# Antibody substitutions against a Shewanella YqcC-like protein

The target is a YqcC-like domain-containing protein from Shewanella.

Target sequence: MPYIQTVQLLESLEQQLKINHLWSIQSPSDAELASVAPFACDTLRFEQWLQFIFIPKMSMLIQTQSPLPSKISLAPMAEHVWGNRTELAELTKLLAVLDNLLTGQ

Starting antibody, numbered sequentially along each of VH and VL: VH: QVQLVQSGAEVKKPGASVKVSCKASGYTSTSNATNWMRQAPGQGLEWMGWIFSNTRLTKYADKFQGRVTFTLDTSISTAYMELSRLRSDDTAVYYCARFNPDLGNALAYWGQGTLVTVSS VL: DVVMTQSPLSLPVTLGQPASISCRSSQSLVFSDGDNGLHWYLQKPGQSPQLLIYKASDRASGVPDRFSGSGSGTDFTLKISRVEAEDVGVYYCMQAYDLPPTFGQGTKLEIK

Computed backbone of the complex, before any changes:
């Protein structure tokens, strides 16, 4: 499992969310976090799903050395929600690197 | 150029604790995790764990779980490793080192090492 | 844990002659992009380890071109084309793929 590169990409992801003012101080409600929709798209913005669901889940998998997801589509979702925002191009590229790493495992 | 400077050598008795500091200086935006290693006299390198600056992810090697604690003081760019309940086989040189993600997460930056001697 | 096995563990070499060090991992270290999570370090007497080769084959800044790395997957080699006196020390391979990061046992290079 490519745990070391994955944790480094999560570190960079958190930094990029903060730099781009997409990192929230206030957590979503328990009901919002409990969504079963893909990316919690019915209750959360994509950056909230990254911050409050994806990063914590991946961090737990790495800490417990559990299997990482082998099929993930972060970059297509980022292009869908942020495609017109050229200032987020580095963030979108980072998610594409993460997709490629996890899919190729 | 990133430079890691560690605190000076320590002599401890069994059962005590030691806290080693690792101060980063110089410019880099790419070095974001502190790893701790040790090397007993005449032996190889042993990874003790890491701490990441942004996510605060902390991992301790199983051998040290429950005895070691990593902390950060970001205001002075300093990482700390505290090892408790010392015993004679903890005598080693302790190193901090940082990944460079652009170099495939090689440990590109190393402190000078801190000798910890545990003797009764 | 990924076991890293170096050979030889002791390597006496005549000045100016080539040297070769083998490193084998218990599992593949190749990422999906073809890079290998395998790095080489030199620890000179009384010093901290210093990075020589990263990603199996790329020389770190300031490392002379007489040092070269090769291999992929589970089998890796460090070569020194002509050994100089300053090359004395212990060479380590390290994997940075899986947790925990692990080192080979070290190869002590000496001038005979």

All structures and binding outcomes here are computed predictions, not laboratory measurements.

## 1. VH F52W and N54R

Is VH F52W with N54R a gain-of-affinity pair? Yes, predicted affinity improves, and this mutant becomes the running best.

VH Trp52 lays a larger ring against the same target residues, Val7, Gln8 and Glu11. VH Arg54 keeps its backbone hydrogen bond to Glu11, loses the side-chain one and reaches target Gln15. Broader packing may outweigh the hydrogen bonds lost here and at VH Asn32 and Ser53, but neither substitution can be credited alone.

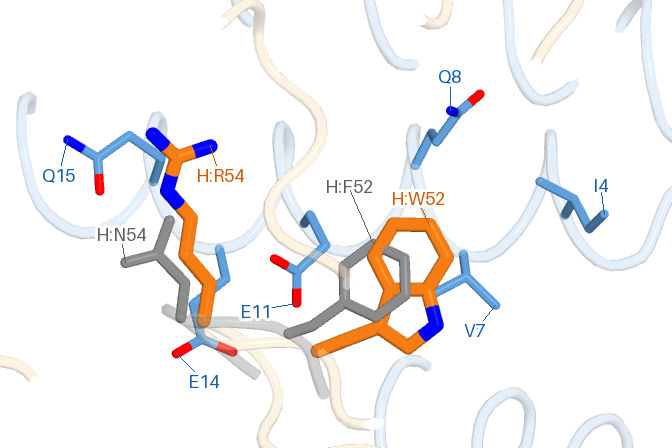
VH F52W and N54R near target Val7, Gln8, Glu11 and Gln15, with old side chains gray, new ones orange and target residues blue. Throughout, dashed lines are the polar contacts of just the one model drawn; the text follows the consensus of the predictions, so the two can differ.

## 2. VH T58Q and VL A96N

Consider VH T58Q with VL A96N. Does the pair raise, lower or preserve binding? It raises predicted binding, and both are carried forward.

VH position 58 bonds to target Gln63 through its backbone either way. VL Asn96 rests against target Ile4, which alanine only grazed. That closer fit is a plausible cause, though the pair does not isolate it.

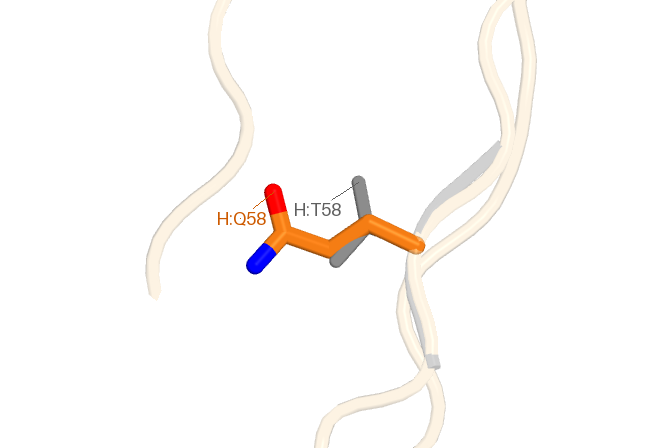
VH T58Q, with no target residue close enough to draw.

## 3. VH T55H and L57S

Should we expect VH T55H with L57S to leave binding intact, or change it? The prediction changes for the worse.

VH His55 bonds to target Glu14 but gives up threonine's hydrogen bonds to Glu11 and its packing against Leu10. The small VH Ser57 loses leucine's contacts with target Val7 and Ser59 and only skims Gln63. Either loss could be responsible.

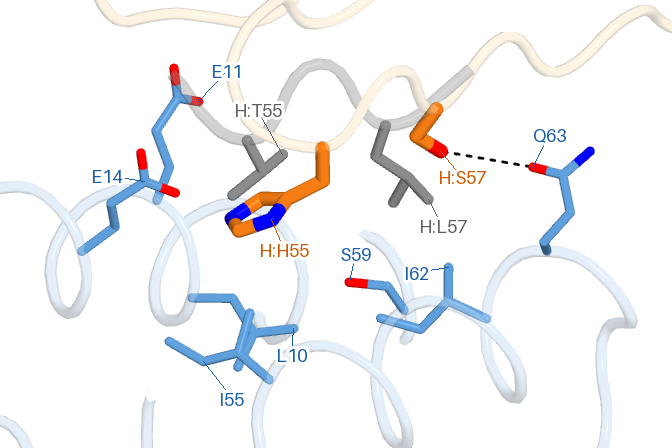
VH T55H and L57S near target Leu10, Glu11, Glu14, Ser59 and Gln63.

## 4. VH K59Y

What is the binding outcome of VH K59Y? A predicted reduction.

Tyrosine still bonds to target Gln65 and lies against Gln63, but lysine's hydrogen bond to the Gln63 backbone disappears. A flexible, positively charged side chain probably suits the backbone carbonyl at this helix end better than a rigid ring.

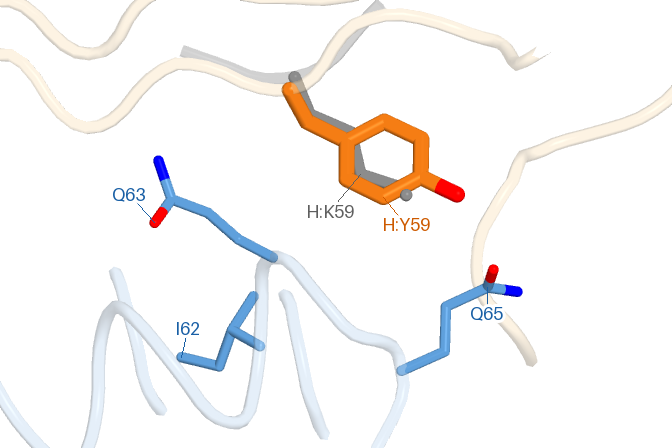
VH K59Y beside target Ile62, Gln63 and Gln65.

## 5. VH K59E and N105R

Does VH K59E with N105R gain affinity? No, predicted affinity falls sharply.

The mutant cannot be placed reliably on the target, so its contacts offer no explanation. Glutamate cannot donate lysine's hydrogen bonds, and arginine might crowd target Ile4, where VH Asn105 sits, but both ideas are conjecture.

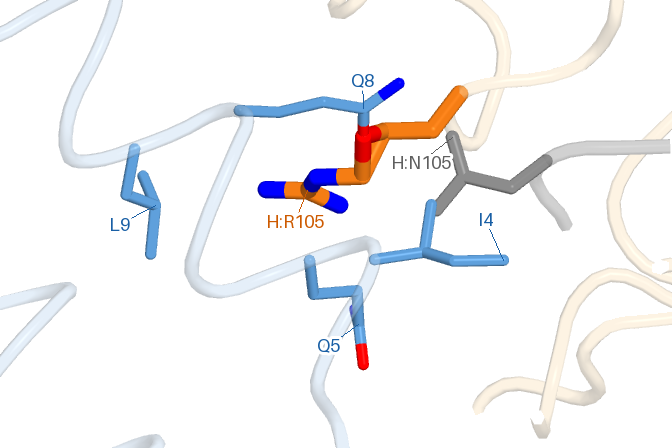
VH N105R near target Ile4, Gln5, Gln8 and Leu9.

## 6. VL Y97M

Consider VL Y97M. Does it raise, lower or preserve binding? It preserves predicted binding, and the running best keeps tyrosine.

Both side chains only brush target Met1, which suggests that little depends on this ring.

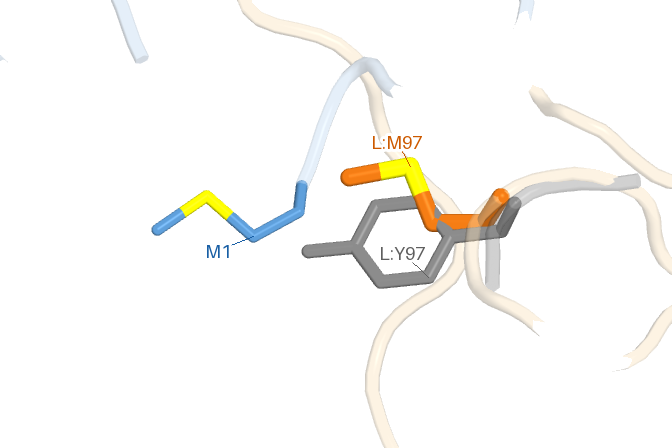
VL Y97M beside target Met1.

## 7. VH L57I

Should we expect VH L57I to change binding? Modelled binding stays intact, and leucine is retained.

Isoleucine keeps the contacts with target Val7 and Ser59 and drops Gln63, against which VH Lys59 now packs. A similarly sized hydrophobic residue appears to serve equally well.

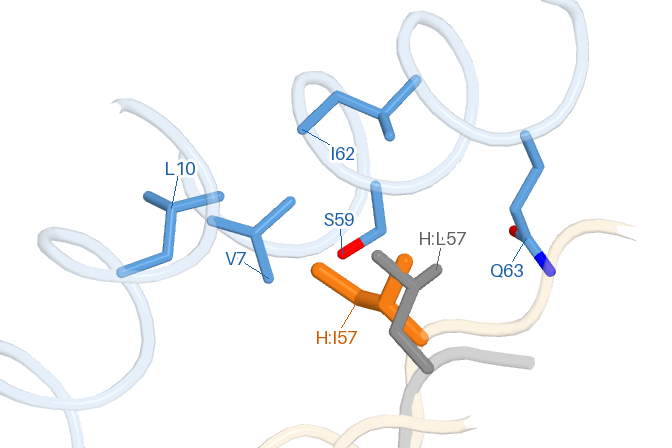
VH L57I among target Val7, Ser59, Ile62 and Gln63.

## 8. VH R54H and VL F31N

What happens to binding with VH R54H and VL F31N? It is predicted to weaken.

VH His54 keeps the backbone bond to target Glu11 and adds contact with Glu14, but loses arginine's hydrogen bond to Gln15. VL Asn31 grazes only target Gln5, whereas phenylalanine also brushed Met1 and Pro2. VH Trp52 loses target Ile4 too, so several small losses may add up.

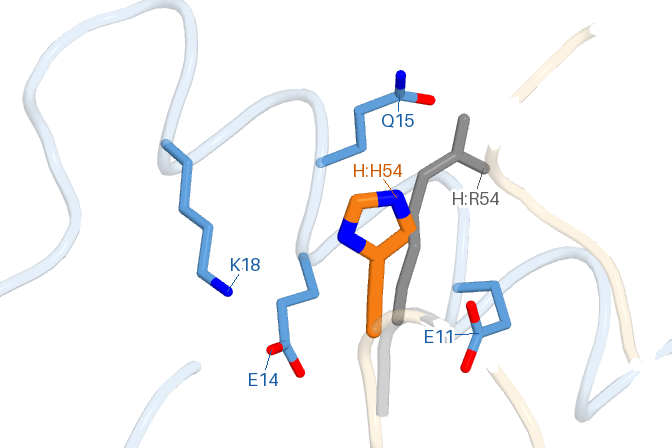
VH R54H near target Glu11, Glu14, Gln15 and Lys18.

## 9. VH S53T and R54N

Is VH S53T with R54N a gain-of-affinity pair? No, predicted affinity is essentially unchanged, and neither is kept.

VH Asn54 trades target Gln15 for packing against Glu14 and another hydrogen bond to Glu11, while VH Thr53 adds a backbone bond to Glu11. In this combination, arginine's charge seems dispensable despite the nearby glutamates.

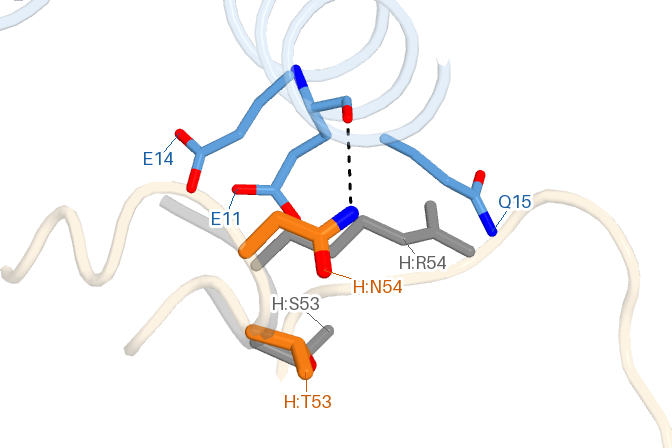
VH S53T and R54N near target Glu11, Glu14 and Gln15.

## 10. VH W52H and VL F31H

Take VH W52H with VL F31H. Does binding rise, fall or hold? It falls steeply in the prediction.

VH His52 retains target Val7 and Glu11 but loses Ile4 and Gln8, and VH Arg54 loses its backbone bond to Glu11. VL His31 gains a hydrogen bond to target Gln5. The smaller, more polar ring at VH 52 is the likelier cause, although it is not tested alone.

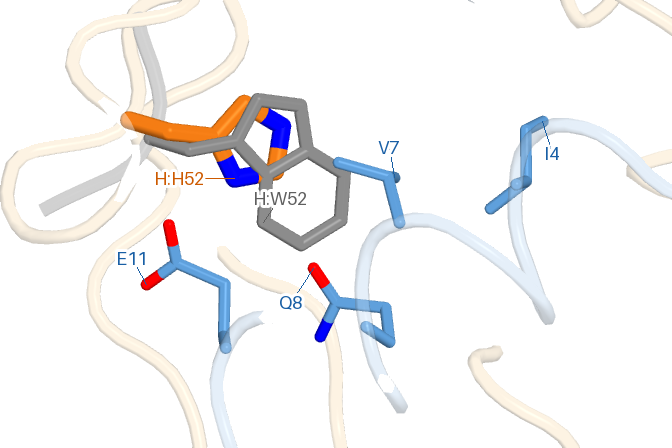
VH W52H near target Ile4, Val7, Gln8 and Glu11.

## 11. VH K59V and VL L99M

Should we expect VH K59V with VL L99M to leave binding intact? No, computed binding worsens.

VH Val59 touches target Ile62 and Gln65 but cannot make lysine's hydrogen bonds. VL Met99 still meets target Tyr3 and Gln65, yet its backbone bond to Gln65 goes, as does that from VH Gln58 to target Gln63. Packing apparently cannot replace this polar network.

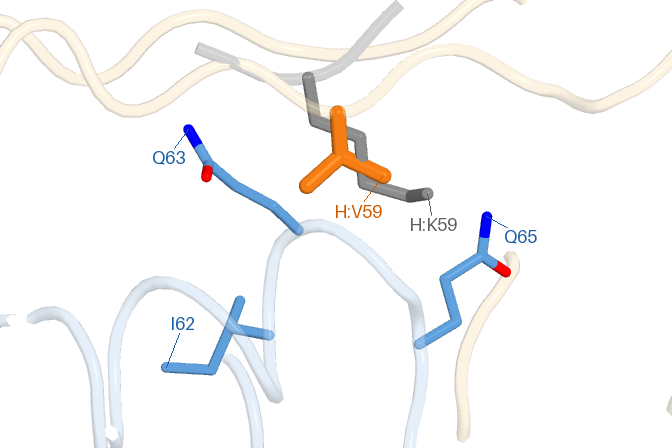
VH K59V beside target Ile62, Gln63 and Gln65.

## 12. VL P101L

What is the binding outcome of VL P101L? A predicted improvement, making this mutant the running best.

Proline has no consistent target contact at this stage, and leucine only grazes target Ile4. So light a touch hardly explains the gain; replacing proline may instead let the loop settle differently.

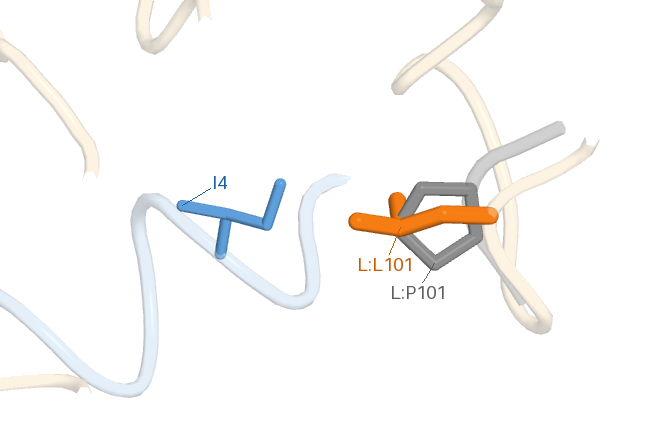
VL P101L beside target Ile4.

## 13. VH S53T and Q58I

Does VH S53T with Q58I gain affinity? No, predicted affinity is about the same, and the running best stands.

VH Thr53, like serine, scarcely reaches target Glu11. VH Ile58 keeps the bond to target Gln63, presumably because a backbone bond needs no particular side chain.

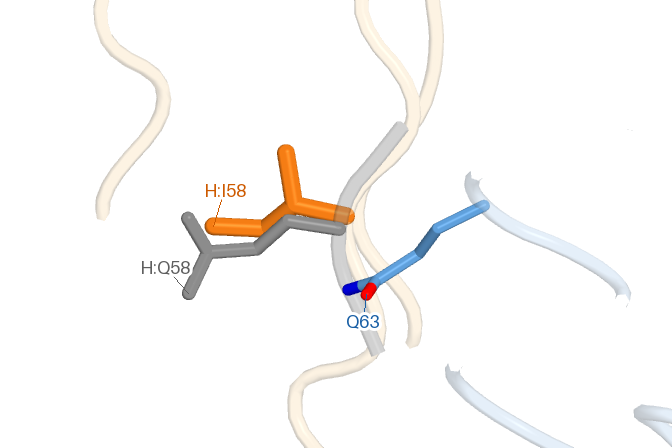
VH Q58I beside target Gln63.

## 14. VH R54H and Q58I

Consider VH R54H with Q58I. Is binding raised, lowered or preserved? It is predicted to be preserved, and neither substitution is adopted.

Both backbone bonds survive, and VH His54 covers target Glu11 and Gln15 as arginine does, this time also bonding to Gln15. Mutant 8's decline may therefore reflect VL F31N or the different background more than histidine itself.

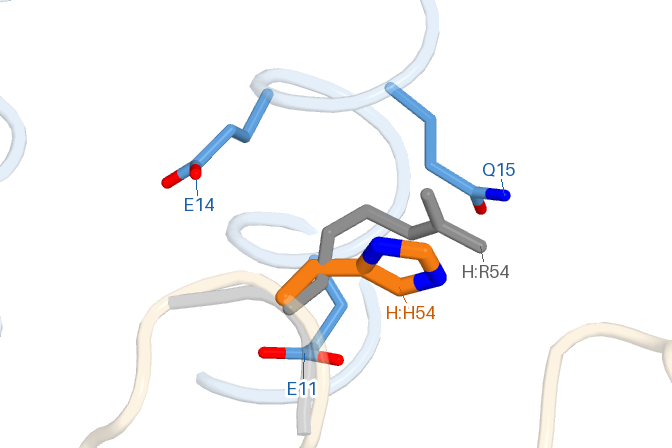
VH R54H near target Glu11, Glu14 and Gln15.

## 15. VH L57I and VL L101V

Should we expect VH L57I with VL L101V to change binding? Predicted binding stays intact, and both leucines remain.

VH Ile57 keeps target Ser59 and exchanges Ile62 and Gln63 for Val7. VL Val101 loses the faint contact with target Ile4, further suggesting that this touch is not what helps mutant 12.

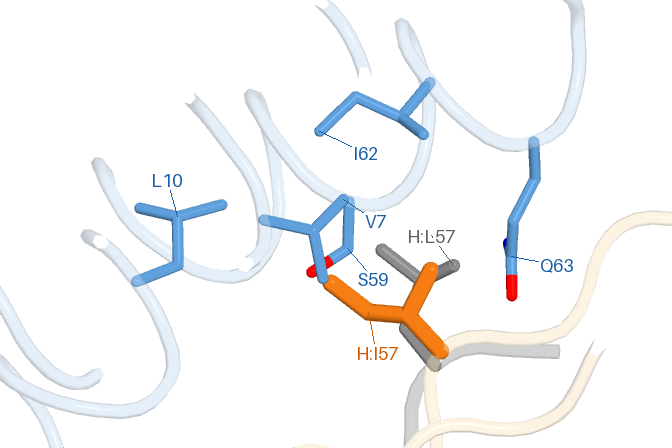
VH L57I among target Val7, Ser59, Ile62 and Gln63.

## 16. VH W50M and S53K

What does VH W50M with S53K do to binding? It reduces predicted binding.

VH Met50 loses tryptophan's contact with target Ile4, and VL Asn96 loses Ile4 too, although VL Leu99 picks it up. VH Lys53, like serine, only skims target Glu11. The missing ring is the likelier cause, but lysine may contribute.

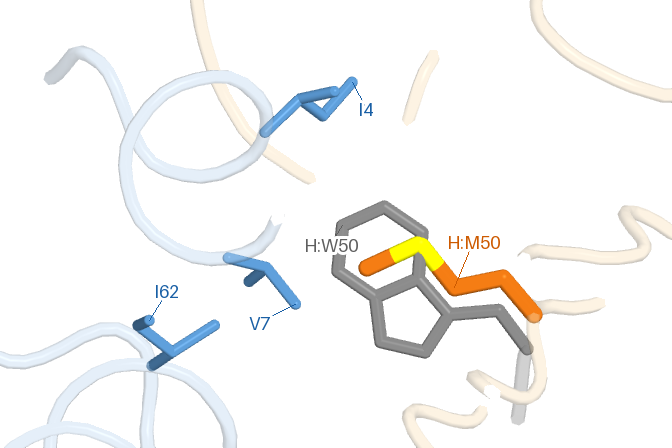
VH W50M near target Ile4, Val7 and Ile62.

## What the target wants

The best design overall is mutant 12, carrying VH F52W, N54R and T58Q with VL A96N and P101L. It is predicted to bind far better than the start, with a confidently modelled interface.

Its sequence: VH: QVQLVQSGAEVKKPGASVKVSCKASGYTSTSNATNWMRQAPGQGLEWMGWIWSRTRLQKYADKFQGRVTFTLDTSISTAYMELSRLRSDDTAVYYCARFNPDLGNALAYWGQGTLVTVSS VL: DVVMTQSPLSLPVTLGQPASISCRSSQSLVFSDGDNGLHWYLQKPGQSPQLLIYKASDRASGVPDRFSGSGSGTDFTLKISRVEAEDVGVYYCMQNYDLPLTFGQGTKLEIK

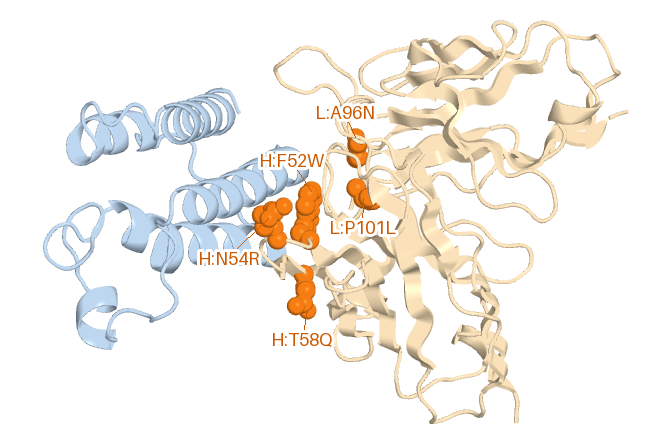
The final complex, with the target pale blue, the antibody pale orange and side chains that differ from the start as orange spheres.

The predictions favor large aromatic side chains against the target's first helix. VH Trp52 spans target Ile4, Val7, Gln8 and Glu11, while VH Trp50, Phe99 and Asn105 and VL Asn96 surround Ile4. They also favor two polar anchors: VH Thr55 and the backbone of VH 54 at target Glu11, and VH Lys59 with the backbones of VH 58 and VL Leu99 at target Gln63 and Gln65.

Between these anchors, leucine or isoleucine suits VH 57. At VL 101, leucine is preferred to proline, and valine appears acceptable. VH 53, 54 and 58 and VL 97 tolerate some variation.

The predictions argue against replacing VH Lys59. On evidence from paired substitutions only, they also discourage shrinking either tryptophan, or placing histidine at VH 55, serine at VH 57 or arginine at VH 105.